# Nanobody mutations at an interface with THEM4

The target is acyl-coenzyme A thioesterase THEM4 from a Dehalococcoidia bacterium.

Target sequence: MARRRLTRDDLAVETCCFVCDPANEDGLHIEFFLDEEAGRVLAEYTPTSAHEGAPGVIHGGVVGAILDDAMAWAVNVLSGSFGLTRRGEIEYSRIVRPGEPYTVTAWISEIGQHRAATVAELHDAEEHLCCATKAEFSLISHEEARLAFERRTAAGGE

Starting nanobody, numbered sequentially along the chain: EVQLVESGGGVVQPGRSLRLSCAASGFTFSDYVMHWVRQAPGKGLEWIGNILPTGYTNYNPSLKSLVTISRDDSTNTLYLQMNSLRAEDTAIYYCARSKGVVVRSNLHQLDSWGKGTLVTVSS

Here is the predicted structure of the unmutated complex.
């Protein structure tokens, strides 16, 4: 099978990620997978009413966080670098609703030595595009990420 | 003009190793993701793997233990090391480039290809 579940063992830095860390009690607990044949990060997302912004509409920021995390996973596992989001754009073209299943896909559309351009998309069960993100990440080595984030995490974890 | 020229193919005995080269010109080699793809007689294209500008490699899982991709940006050269060759490794081997991280199911996004070099694994 070309599809692999992504876990903490795939990360250089331990985190309490709101989107994907199963130990974050306040988090979304999204499970991400790598489709090794397509070179894409995948997730399934069925929102609950706890994720709403306006009544019956999932908060755009929640969708944005999921898409950002999917792109960060793509950078980590497809480029072997830790990515820091520099900028991003989100286009919301269809309403995301609680109780309905959605599919997340993310990939690296362009990569250089120090930066990656990424794309993530959210599709409904009928494969209609609901949200799309383009982002740029700065790439740093996993060793540099450990130095930067583990010190900051320890200082901020109190 | 973009040129990708493979070399190092030929006839080799089963169990041996072979290193292929791809000489690149006409573009900034260090800015591109580089790929190896092969086509066995009567078969479709099979993506072997890529190497990113950072040096990071991704491989077809079925070939991962048998191949190593490297690049030398100072000579604009891409390499494929193949070990423990078998008769089923007989194929035309192509190099190609892309801007993004392209793998097996997205080969149509490779924007330039070499003409290939034939490797025949036979006694």

All structures and binding changes described here are computational predictions, not measurements.

## Candidate 1: Y56F/V103I

The starting nanobody is the first parent. Its CDR2 residue Y56 hydrogen-bonds to the backbone of target V77 and rests against L78, S79 and G80, while V103 in CDR3 contacts the target's E37–G39 stretch. Y56F/V103I is predicted to diminish binding. No reliable pose emerges. Losing the tyrosine hydroxyl or enlarging the β-branched side chain at 103 could be responsible.

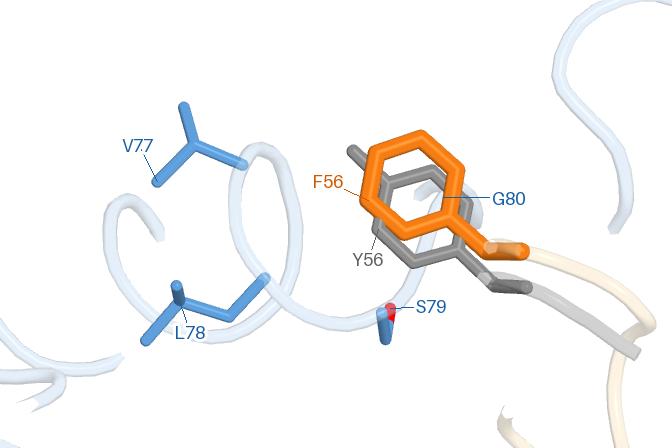
Y56F beside target V77–G80, with the old side chain gray, the new one orange and target residues blue. The close-ups each come from a single predicted structure, whose polar contacts are dashed; only those that persist from model to model count as bonds in the text.

## Candidate 2: P53L

P53L replaces a CDR2 proline that lies against target I111 and G112. The candidate comes out behind in the prediction. Its placement is uncertain, but proline's compact ring may hold the loop in a shape that leucine cannot maintain.

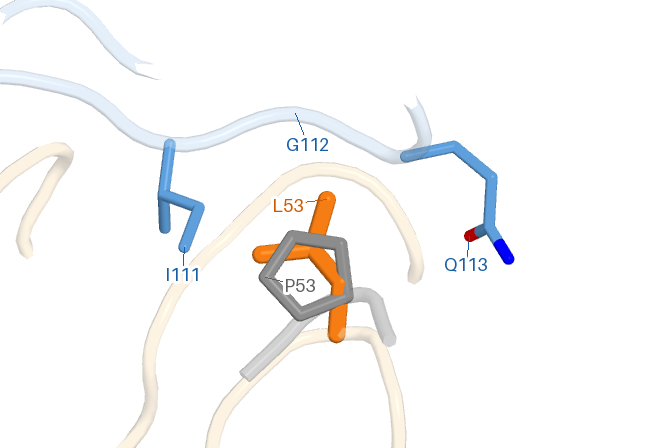
P53L with target I111, G112 and Q113.

## Candidate 3: G100Y/R104L

In CDR3, G100 forms a backbone hydrogen bond with target S109, and R104 engages target E37 through backbone pairing, packing and a salt bridge. G100Y/R104L is predicted to diminish binding sharply. The complex cannot be modelled with confidence. Leucine cannot form the salt bridge, and tyrosine may crowd the target strand.

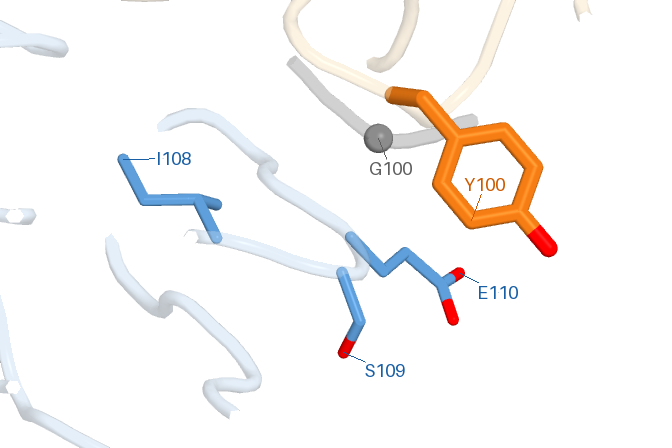
G100Y beside target I108, S109 and E110.

## Candidate 4: L52M/S105R

L52 in CDR2 touches target S79 and I111, while S105 in CDR3 bonds to the backbone of target E37 through both its main chain and its hydroxyl. The prediction puts L52M/S105R behind the parent, without a dependable pose. Arginine may be too long to replace serine's short-range bond, although methionine could also contribute.

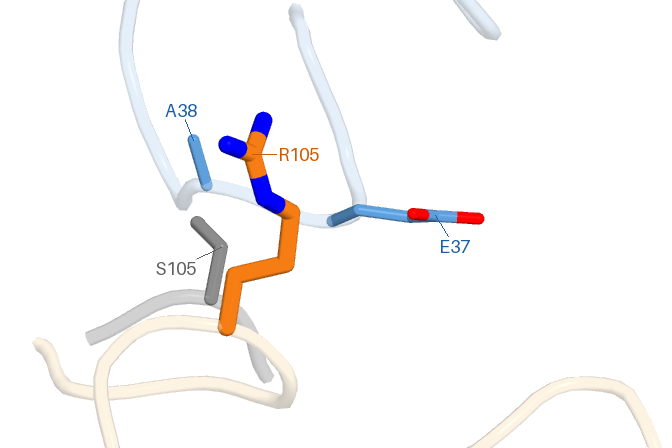
S105R near target E37 and A38.

## Candidate 5: K99Y/S105N

K99Y/S105N changes the same serine along with CDR3 residue K99, which forms a salt bridge with target E110 and a backbone bond with I111. This candidate comes out far behind in the prediction. Its contacts are unresolved, but removing the positive charge beside E110 is a plausible cost.

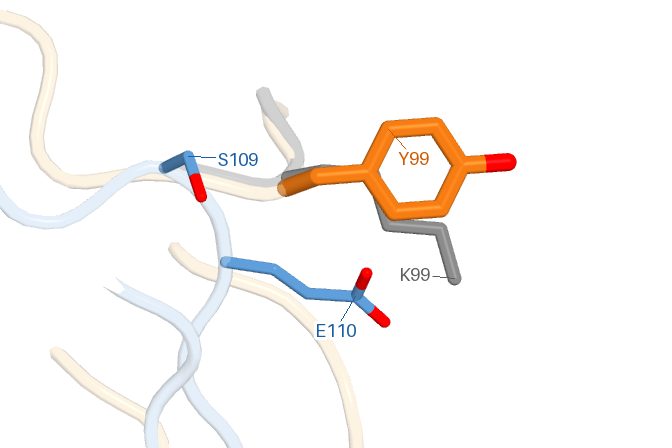
K99Y with target S109 and E110.

## Candidate 6: R104K

R104K exchanges the nanobody arginine that pairs with target E37 for another basic residue. Predicted binding is essentially unchanged, and the parent is retained. Lysine keeps the backbone bond, packing and salt bridge, suggesting that either long, positive side chain can serve here.

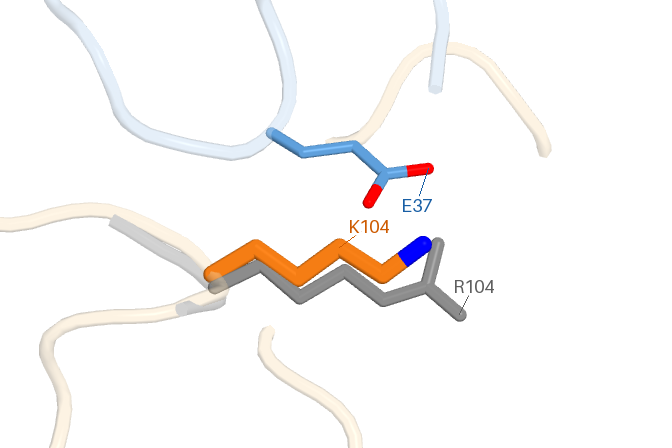
R104K next to target E37.

## Candidate 7: N58T/V101L

N58 in CDR2 hydrogen-bonds to the backbone of target L78. V101 in CDR3 leans on target I108 and pairs with its backbone. N58T/V101L is predicted to diminish binding greatly and yields no trustworthy pose. Threonine may be too short to reach L78, or leucine may suit strand pairing less well than β-branched valine.

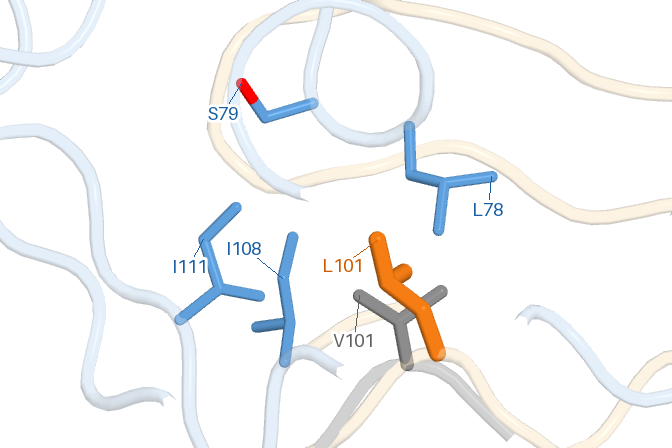
V101L among target L78, S79, I108 and I111.

## Candidate 8: G100Y

G100Y alone replaces the nanobody glycine paired with target S109. It comes out behind in the prediction. The pose is uncertain, but this position may need glycine's small size or backbone freedom. The larger drop for G100Y/R104L on the same parent suggests that R104L carries a cost of its own.

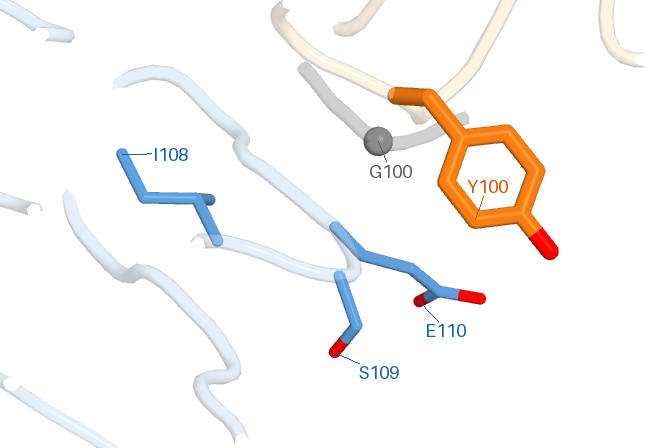
G100Y alongside the target's I108–E110 strand segment.

## Candidate 9: N58H

N58H replaces the CDR2 asparagine that bonds to the backbone of target L78. The mutation is predicted to boost binding strongly, and this candidate becomes the parent.

Histidine keeps the hydrogen bond and also packs against L78. Its ring probably suits this helix end by combining a polar group with a broad surface. The gain comes although nanobody Y56 loses its bond to target V77, and V103 its contact with target G39.

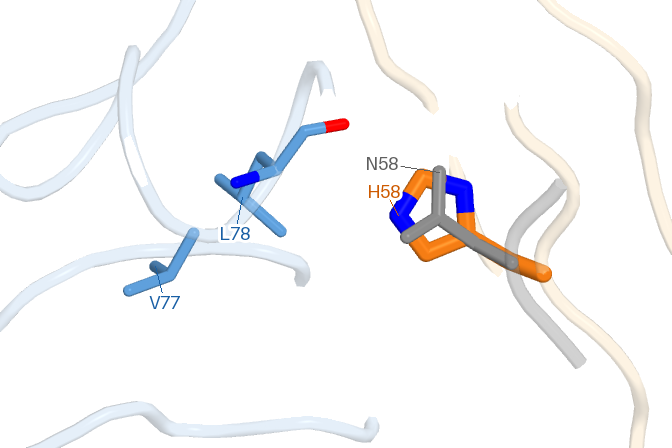
N58H beside target V77 and L78.

## Candidate 10: L52V/V103L

In the new parent, L52 contacts target S79 and I111, while V103 touches only target A38. L52V/V103L comes out ahead in the prediction, and both mutations are carried forward.

V52 retains only the S79 contact, whereas L103 spreads across target E36, A38 and G39. Nearby, nanobody R104 and S105 gain hydrogen bonds to the backbone of this target loop. Leucine's longer reach may seat CDR3 better, but neither mutation is tested alone.

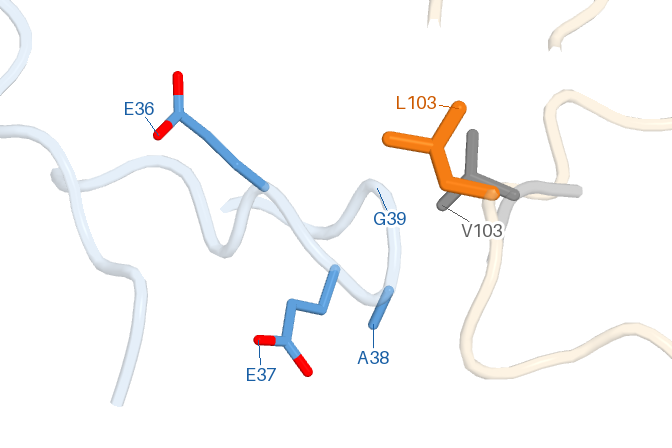
V103L with target E36–G39.

## Candidate 11: K99R/N106Q

The parent's K99 keeps its backbone bond with target I111 but now touches E110 without a salt bridge. N106 in CDR3 only grazes target A38. K99R/N106Q is predicted to boost binding and becomes the parent.

R99 forms the salt bridge while preserving the backbone bond, Q106 settles against A38, and nanobody L103 gains a backbone bond with A38. Both longer side chains may reach their partners more easily, though their contributions cannot be separated.

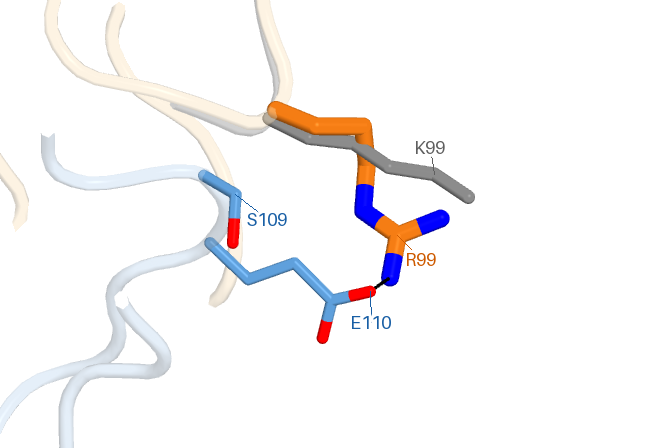
K99R near target S109 and E110.

## Candidate 12: R99K/R104P

R99K/R104P alters the nanobody arginines that form salt bridges with target E110 and E37, respectively. In the prediction, the pair falls behind the parent. Both residues still touch their partners, but the salt bridges disappear, as do the backbone bonds from nanobody positions 103 and 104. Proline has neither a charge nor an amide hydrogen, which probably explains part of the loss.

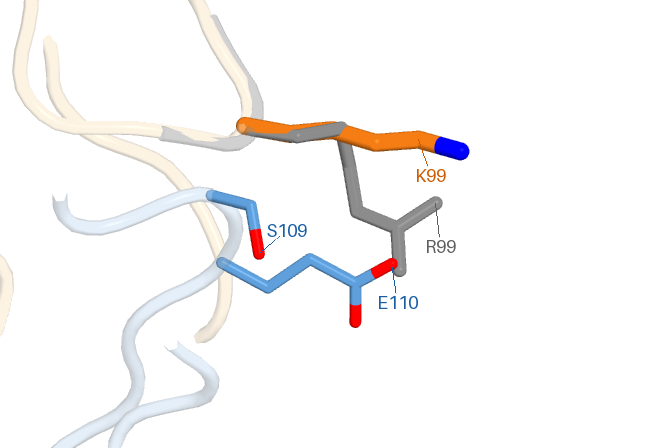
R99K beside target S109 and E110.

## Candidate 13: P53M/L103I

The parent's P53 lies against target I111–Q113, and its L103 covers target E36, A38 and G39, with a backbone bond to A38. P53M/L103I is predicted to diminish binding substantially. No reliable pose is available to explain why. Earlier candidates lacking P53 or carrying I103 also trail their parent, so either change in shape may matter.

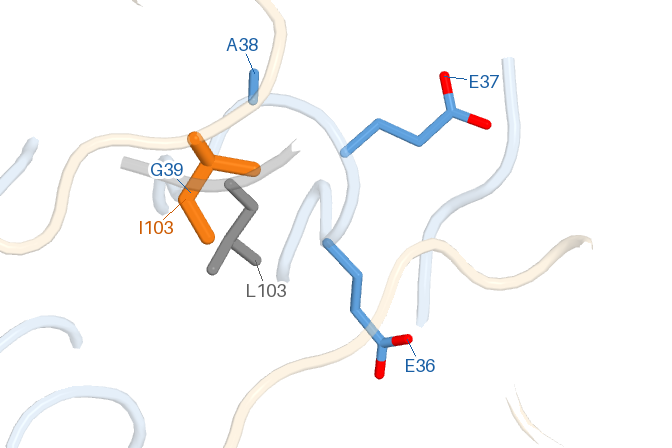
L103I with target E36–G39.

## Candidate 14: R104N

R104N puts a short, neutral amide in place of the CDR3 arginine paired with target E37. It comes out behind in the prediction. Asparagine keeps the backbone pairing and hydrogen-bonds to E37, but the salt bridge is gone, along with nanobody L103's backbone bond to target A38. Given the earlier tolerance of lysine, charge and reach appear to matter here.

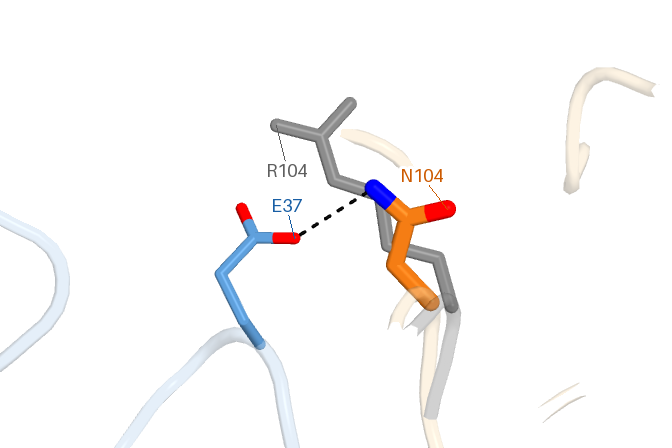
R104N next to target E37.

## Candidate 15: V33I/T54I

V33 in CDR1 makes only glancing contact with target I111. T54 in CDR2 hydrogen-bonds to the backbone of target S79 and touches Q113. The prediction places V33I/T54I far behind, with no well-defined complex. Isoleucine removes the hydroxyl at 54 and adds bulk at both sites, either of which could disturb the fit.

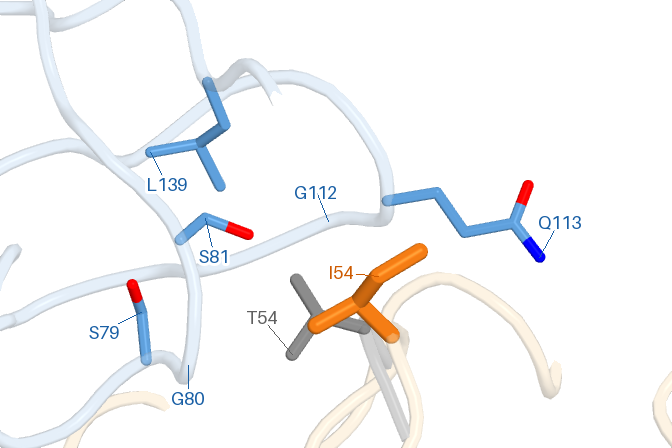
T54I overlaid on the parent's pose, with target S79–S81, G112, Q113 and L139.

## Candidate 16: L103G/Q106L

L103G/Q106L changes two CDR3 residues that meet target A38, with L103 also covering target E36 and G39. The combination is predicted to diminish binding severely.

G103 keeps the backbone bond to A38 but loses the packing, while L106 contacts target A38 and R40. Nanobody V101 also trades its contact with target I111 for one with L78. Losing the side chain at 103 is a likely cause, although Q106L may share the cost.

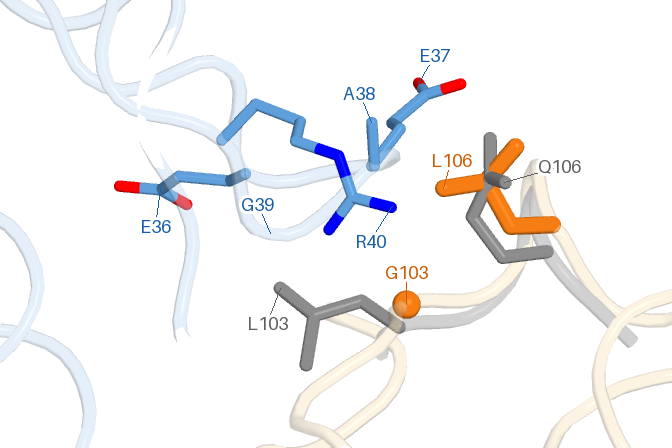
L103G and Q106L with target E36–R40.

## L52V/N58H/K99R/V103L/N106Q

The best design is candidate 11, which also carries the mutations of candidates 9 and 10. It comes out far ahead of the starting nanobody in the prediction, with a confidently modelled interface.

Final sequence: EVQLVESGGGVVQPGRSLRLSCAASGFTFSDYVMHWVRQAPGKGLEWIGNIVPTGYTHYNPSLKSLVTISRDDSTNTLYLQMNSLRAEDTAIYYCARSRGVVLRSQLHQLDSWGKGTLVTVSS

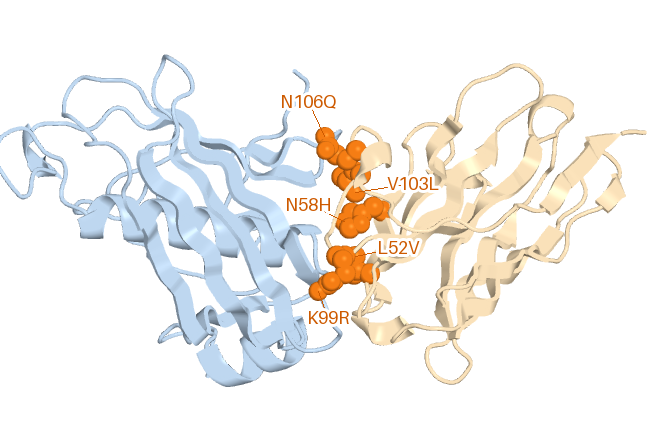
The final complex, with the target pale blue, the nanobody pale orange and side chains that differ from the start as orange spheres.

The predictions favor a binder whose CDR3 backbone pairs with two parts of the target: residues 99–101 with its I108–I111 strand, and residues 103–105 with its E37–A38 loop. Each pairing has a salt bridge beside it. Arginine appears preferable at 99, facing target E110, while arginine or lysine serves at 104, facing target E37. Around these, the favored set is glycine at 100, valine at 101, leucine for packing at 103, a small hydroxyl at 105 and glutamine at 106.

In CDR2, the clearest predicted gain is histidine at 58, which both bonds to and packs against target L78. Compact V52 and P53, hydroxyl-bearing T54 and aromatic Y56 cover the target's L78–G80 and I111–Q113 segments, and framework D73 adds a hydrogen bond to target Q113.

The predictions argue against leucine at binder position 53, tyrosine at 100 and neutral residues at 104. With less certainty, because the evidence comes from paired mutations, they also disfavor removing the charge at 99 or the hydroxyl at 54, enlarging 105, and placing glycine or isoleucine at 103.